# Editing a minibinder against the ribonuclease P protein component

The starting design is a helical minibinder of 93 residues, and its target is the protein component of ribonuclease P from Gammaproteobacteria. All structures and binding effects here are computed predictions, not measurements.

Target sequence: MSAQTYGKTLRLLSPGDFKQVFDKATFRAPHQHFMLLACSNGLEHPRLGLVISKKNVRHAVNRNRIKRQVREYFRLHQQELPAIDCIFLARRGLDQVDSPTLVKQLQAQFKRLSKKALRDNP

Starting design: MDEEELAILVILMLAIMISMLKELAREGDEKAAEYLERAREIARKPPGEEAGRELIEMVKELRRRYPNGSEEIRLDLANLEELAEEAREVMRQ

Folding the sequences together gives this model.
């Protein structure tokens, strides 16, 4: 129950956190409406950062909805993920993707990302 | 200008670009290996305006060099282009 909470320890918060993540080998899982970027971390759990700009998702209500959807997915599936620091990067058009479709795409892309992470750090 | 936002954009562009170029170079693309060395040089700089301008120029070059790449490469370049636009905007503030 509490192991699936999305708290501060699961968040990437600063440019220093982002730079530390990407000084290492980076894996990516691009998609038409978002990209996942990640590297292995030295922790016992994954972490998530979100980059959803006004330029790519114009209205705040949609940005907030997407943030909740991605955080919820991450919270519920964190124990299935390797210990990676991951960034969700929104692209234009993401706000037009319905919730069931986004969930399916998150599942597919996180699976693809996890496969790359295990291959590069066997 | 928001220096923290620019730093995040520069780091993201480098992460995508280096990962993409490493894959292309592993496949034998000698030009990608050259671009990879340029990206690594930029990565040694502070993630500020100079790095941002250099990366924006590299994105333009990569777009011209890989107009018909794989779906994954096309998506990578589209993401880089969007980040470059955002970086330009931040630097104008």
């Amino acid at each position: 129950m509490s192991a699936q909470t999305y708290g501060k320890t699961l968040r990437l918060l600063s440019p220093g956190d982002f730079k530390q993540v990407f000084d290492k080998a980076t894996f990516r899982a691009p998609h038409q409406h978002f990209m996942l970027l990640a590297c292995s971390n030295g922790l016992e759990h994954p972490r998530l950062g979100l980059v959803i700009s006004k330029k790519n998702v114009r209205h705040a209500v949609n940005r907030n909805r997407i943030k909740r959807q991605v955080r919820e997915y991450f919270r519920l599936h964190q124990q299935e993920l390797p210990a990676i620091d991951c960034i969700f990067l929104a692209r234009r058009g993401l706000d037009q993707v319905d919730s069931p479709t986004l969930v399916k795409q998150l599942q597919a892309q996180f699976k693809r990302l996890s496969k790359k992470a295990l291959r590069d750090n066997p | 200008m928001d220096e923290e936002e620019l730093a995040i954009l520069v780091i993201l562009m480098l992460a995508i670009m280096i990962s993409m170029l490493k894959e292309l170079a592993r496949e034998g693309d000698e030009k990608a290996a050259e671009y990879l060395e340029r990206a690594r040089e930029i990565a040694r700089k502070p993630p500020g305006e100079e790095a941002g301008r250099e990366l924006i120029e590299m994105v333009k070059e990569l777009r011209r060099r890989y107009p018909n790449g794989s779906e994954e490469i096309r998506l990578d370049l589209a993401n880089l282009e969007e980040l470059a636009e955002e970086a330009r905007e931040v630097m104008r503030q």

The binder lays helices 1 and 4 against the target. Helix 1 covers a largely nonpolar patch that includes target F18, F22, M35, L37 and V51. Helix 4 runs past target P30 and H31 toward target R91 and R92, and both helices reach target R28. Each step modifies the current lead, at first the starting design, and is judged against it.

Step 1. L75K changes a helix 4 leucine that rests on target P30 and H31. It appears to impair predicted binding severely and is dropped. The model can no longer place the binder with confidence. Lysine probably fits poorly because it brings a charge where leucine offered nonpolar surface to the two rings.

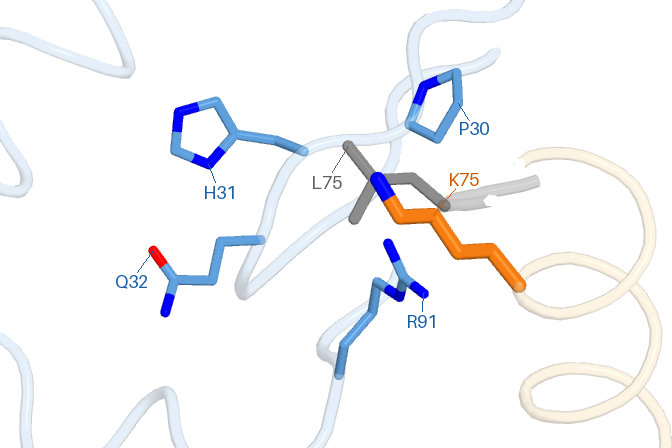
Position 75 in L75K beside target P30, H31, Q32 and R91, with the old side chain gray, the new one orange and the target's residues blue. Here and below, any dashes link polar atoms that lie close in one sampled model; the text counts only contacts that most of the models share.

Step 2. E4M replaces a glutamate near the start of helix 1 that touches target P15. Its effect on predicted binding is about neutral, so E4 stays. Methionine touches the same proline, suggesting that this contact does not depend on charge.

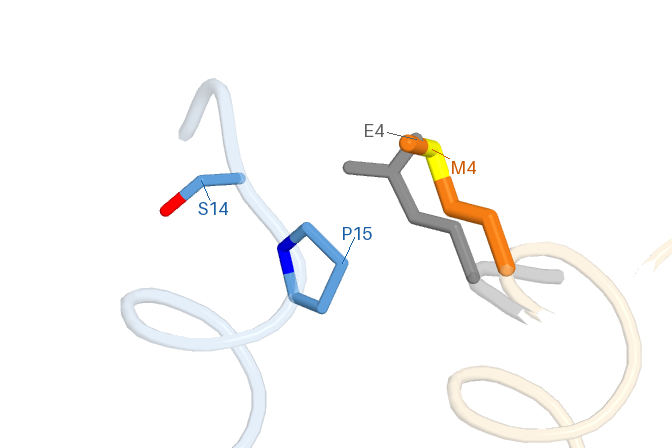
E4M with target S14 and P15.

Step 3. I8L alters a helix 1 isoleucine lying against target P15 and F18. The computed verdict is improvement, and this becomes the current lead. L8 keeps target F18 and trades P15 for V51, while binder I11 loses touch with F18. Leucine branches farther from the backbone and favors helices, so it may settle more easily into this nonpolar patch.

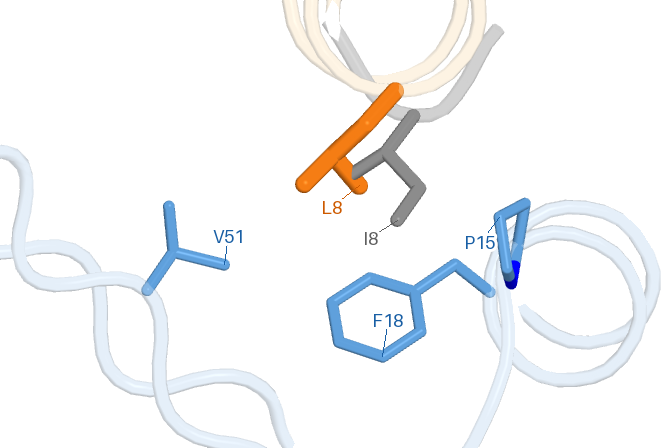
I8L with target P15, F18 and V51.

Step 4. A15P replaces a helix 1 alanine that sits on target F22. It appears to weaken modelled binding and is not kept. The proline touches target F22 and L37, but binder S19 loses its hydrogen bond to the target T26 backbone, and the salt bridge to target K55 passes from binder E89 to E5. Proline lacks the amide hydrogen a helix needs, so it likely distorts helix 1.

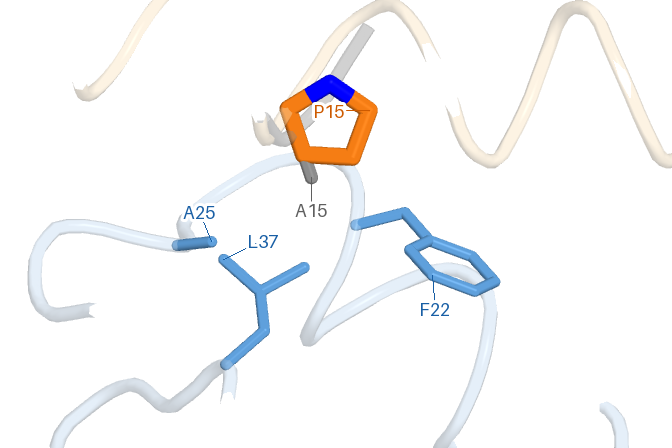
A15P with target F22, A25 and L37.

Step 5. D76G removes a helix 4 aspartate that lies against target R28 and forms a salt bridge with it. The effect on predicted binding is a large reduction, and D76 stays. Glycine makes no lasting contact, and the backbone hydrogen bond between binder S19 and target R28 also goes. The arginine loses a charge partner, and glycine may loosen the helix as well.

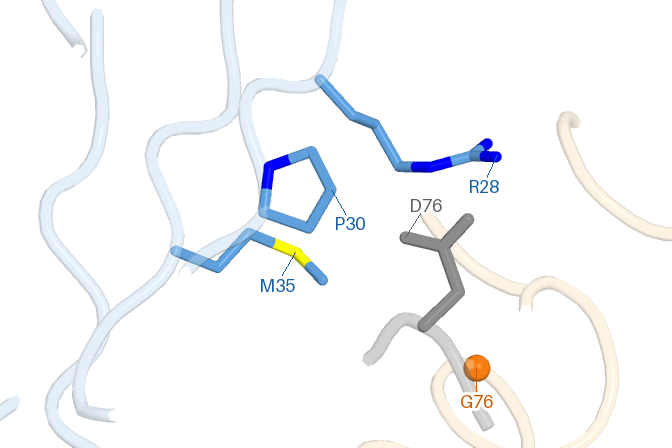
D76G with target R28, P30 and M35.

Step 6. In E4A/S19N/E82M, the outgoing E4 touches target P15, S19 hydrogen-bonds to target R28 and the T26 backbone, and E82 pairs with target R91 while touching R92. The computed verdict is strong impairment, so the set is discarded. A4 loses contact, N19 keeps a hydrogen bond to target R28 but swaps the T26 backbone for that of A25, and M82 touches target R91 without a salt bridge. Binder I16 also leaves target L37. The lost charge pair may matter, but no single edit can be blamed.

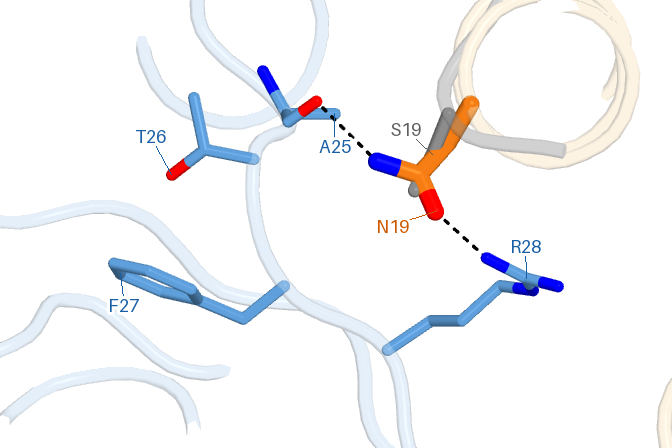
S19N with target A25, T26, F27 and R28.

Step 7. E72D/D76A/L83F lies wholly in helix 4. E72 forms salt bridges with target R28 and K116 and touches P30, D76 also pairs with target R28, and L83 rests on target L89. The set appears to impair predicted binding greatly and is dropped. No reliable bound arrangement emerges. Shortening one acidic partner of R28 and removing another is a plausible cause, in line with step 5, though the bulkier F83 may contribute.

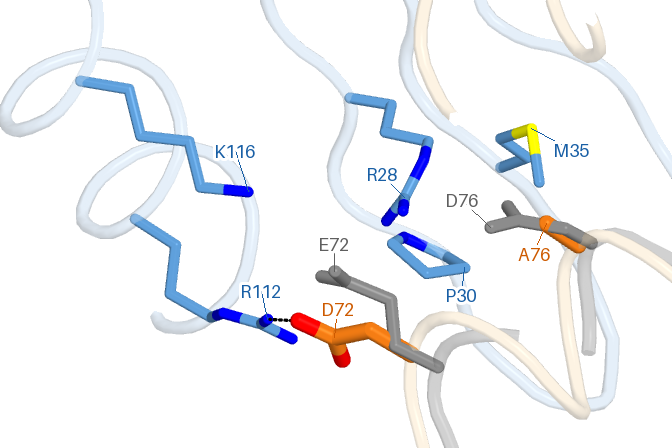
E72D and D76A with target R28, P30, M35, R112 and K116.

Step 8. K22M edits a helix 1 lysine that only grazes target A25. The effect on modelled binding is roughly neutral, and K22 stays. Methionine finds no lasting partner, so this position seems peripheral.

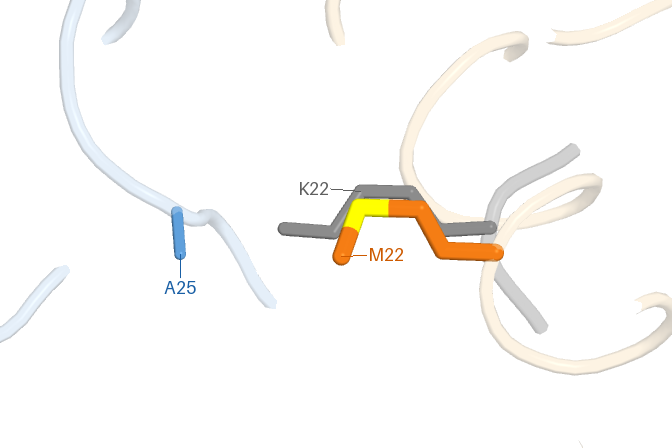
K22M with target A25.

Step 9. N79V replaces a helix 4 asparagine lying against target M35 and R91. The predicted verdict for binding is improvement, and V79 joins L8 in the current lead. Valine touches the same residues. A nonpolar side chain probably suits the methionine and the arginine's hydrocarbon stem better than an amide that must shed water to sit there.

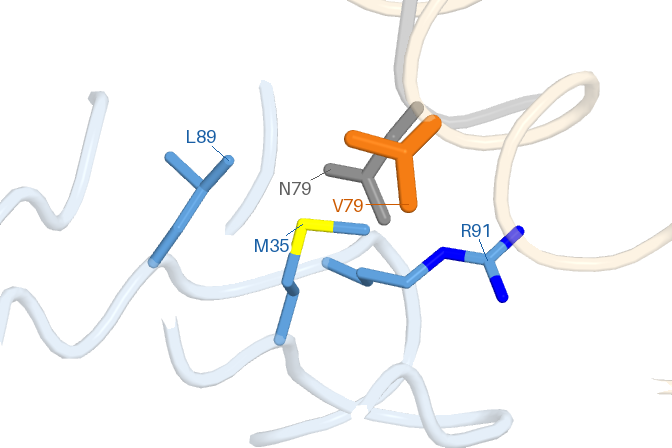
N79V with target M35, L89 and R91.

Step 10. E82D/E85D/E89Q changes three helix 4 glutamates: E82 pairs with target R91, E85 brushes target K55, and E89 forms a salt bridge with K55. The set appears to leave predicted binding about the same and is not adopted. D82 keeps its salt bridge, D85 loses contact, and Q89 only grazes the lysine. A shorter acid seems adequate at 82, and the K55 bridge looks dispensable here.

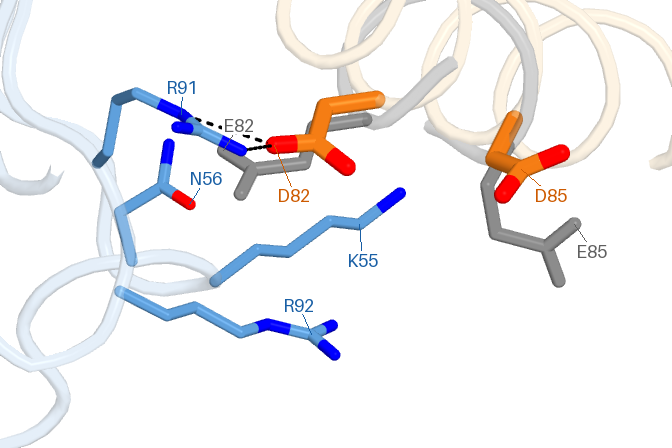
E82D and E85D with target K55, N56, R91 and R92.

Step 11. S19M replaces the helix 1 serine that hydrogen-bonds to target R28 and the T26 backbone. The effect on computed binding is a large reduction, so the current lead keeps S19. Methionine lies along target A25, T26, F27 and R28 without those hydrogen bonds. In this setting, the added packing apparently does not repay their loss.

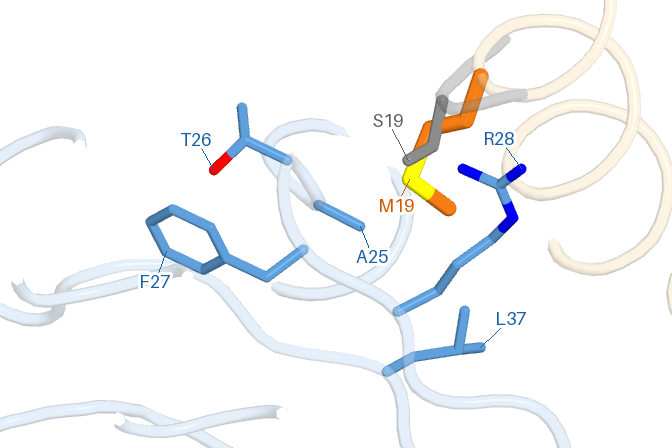
S19M with target A25, T26, F27, R28 and L37.

Step 12. A39V enlarges a helix 2 alanine with no lasting target contact. The predicted verdict is essentially no change, and A39 stays. Valine is likewise out of the target's reach.

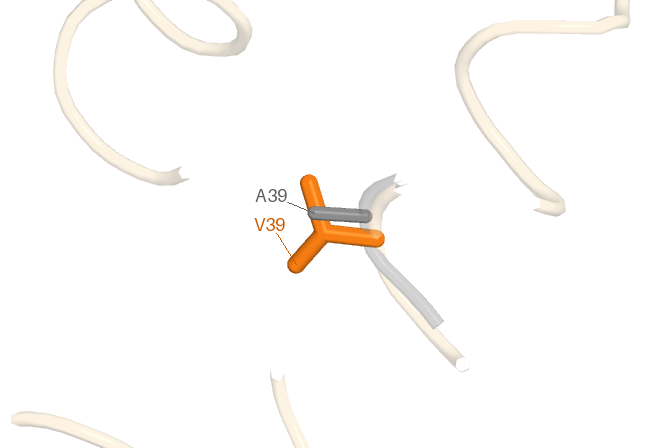
A39V, with no target residue near enough to draw.

Step 13. K45M changes a loop lysine that makes no regular contact with the target. It appears to have no appreciable effect on modelled binding and is left out. Methionine makes none either, which likely explains the indifference.

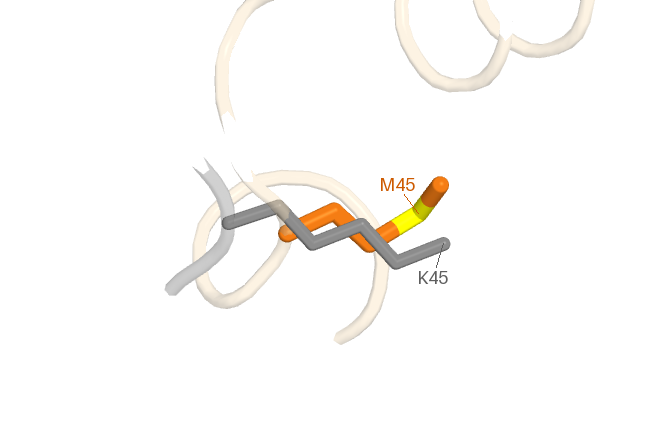
K45M, with no target residue close enough to show.

Step 14. E23K/E82R/E86D again changes three glutamates. E23 in helix 1 pairs with target R28, while in helix 4 E82 pairs with target R91 and E86 hydrogen-bonds to target S53 and touches K55. The effect on predicted binding is a steep reduction, and the set is discarded. K23 only skims target R28, and R82 brings positive charge close to target R92. D86 stays on target K55 and gains a salt bridge with R92, but loses S53. Reversing two charges opposite arginines is the likeliest cause, though neither reversal is tested alone.

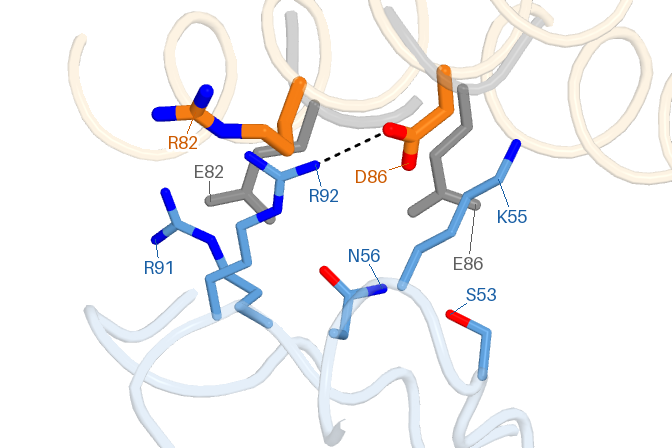
E82R and E86D with target S53, K55, N56, R91 and R92.

Step 15. L8Y/S19Q/L75F enlarges three side chains. In the current lead, L8 now rests on target F22, S19 hydrogen-bonds to target T26 and R28, and L75 covers target P30 and H31. The computed verdict is severe impairment, and none is kept. Y8 moves to target S14, P15 and V51, Q19 keeps the T26 hydrogen bond but only packs against R28, and F75 trades target H31 for M35 and R91. Helix 1 gains contacts with target P15 and F22, while binder E72 loses target P30 and K116. The combined bulk may shift how the binder sits.

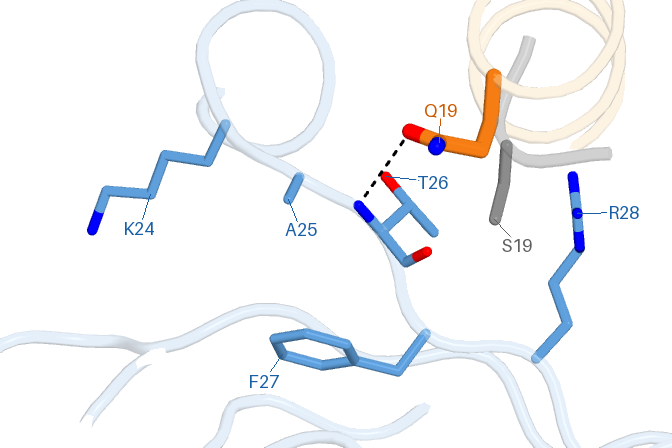
S19Q with target K24, A25, T26, F27 and R28.

Step 16. I11R/L12A/S19M is confined to helix 1, where I11 and L12 rest on target F22 and S19 hydrogen-bonds to target T26 and R28. The set appears to improve predicted binding and becomes the current lead. R11 and A12 both keep target F22, and R11 also lies against target K19 despite their like charges. M19 touches target A25 through R28, just as in step 11, where S19M alone fared far worse. The difference therefore lies with I11R, L12A or both. A smaller residue at 12 might give the helix room to accommodate methionine, but the contacts do not explain the reversal.

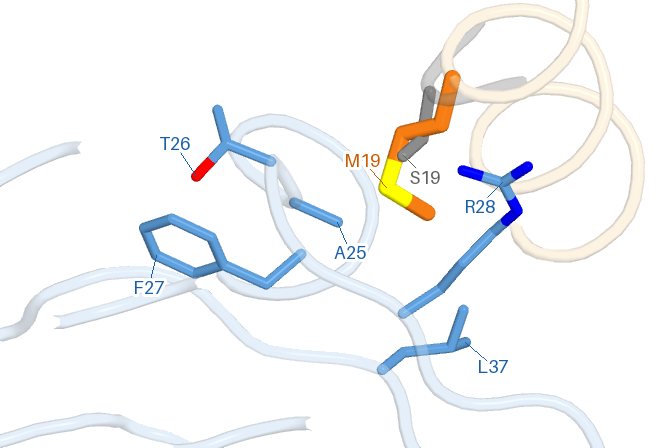
S19M, here part of I11R/L12A/S19M, with target A25, T26, F27, R28 and L37.

The best design overall is that of step 16, carrying I8L/I11R/L12A/S19M/N79V. It is predicted to bind far better than the start, with a confidently modelled interface.

Final design: MDEEELALLVRAMLAIMIMMLKELAREGDEKAAEYLERAREIARKPPGEEAGRELIEMVKELRRRYPNGSEEIRLDLAVLEELAEEAREVMRQ

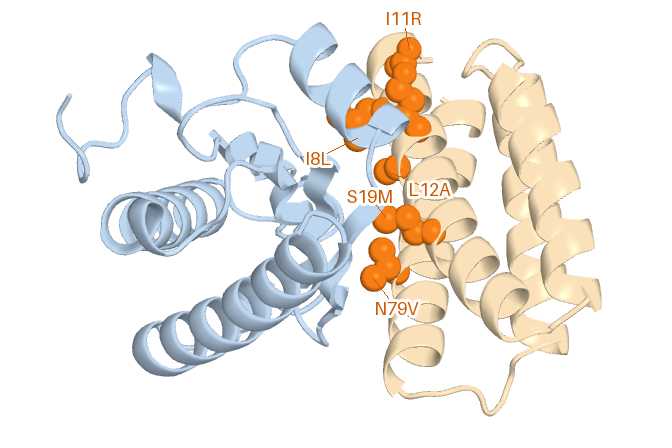
The final complex, with the target pale blue, the binder pale orange and the side chains that differ from the start as orange spheres.

Against this target, the predictions favor acidic side chains facing its basic ones. Binder E23, E72 and D76 surround target R28, with the most direct evidence for D76. An acid at binder 82 meets target R91, and aspartate seems tolerated there. Binder E85, E86 and E89 line target K55, though that edge looks more forgiving.

They also favor moderately sized nonpolar residues: binder L75 on target P30 and H31, V79 on target M35 and R91, and leucine at 8. Binder positions 11, 12 and 15 cover target F22, and I16 meets target M35. Position 19 depends on its neighbors, with serine preferred alongside I11 and L12, and methionine favored only in the combination with R11 and A12. The tested edits at binder 4, 22, 39 and 45 make little difference alone. The predictions argue against proline at 15, lysine at 75, stripping the acid from 76, and combinations that set positive charges opposite the target's arginines or enlarge 8, 19 and 75 together.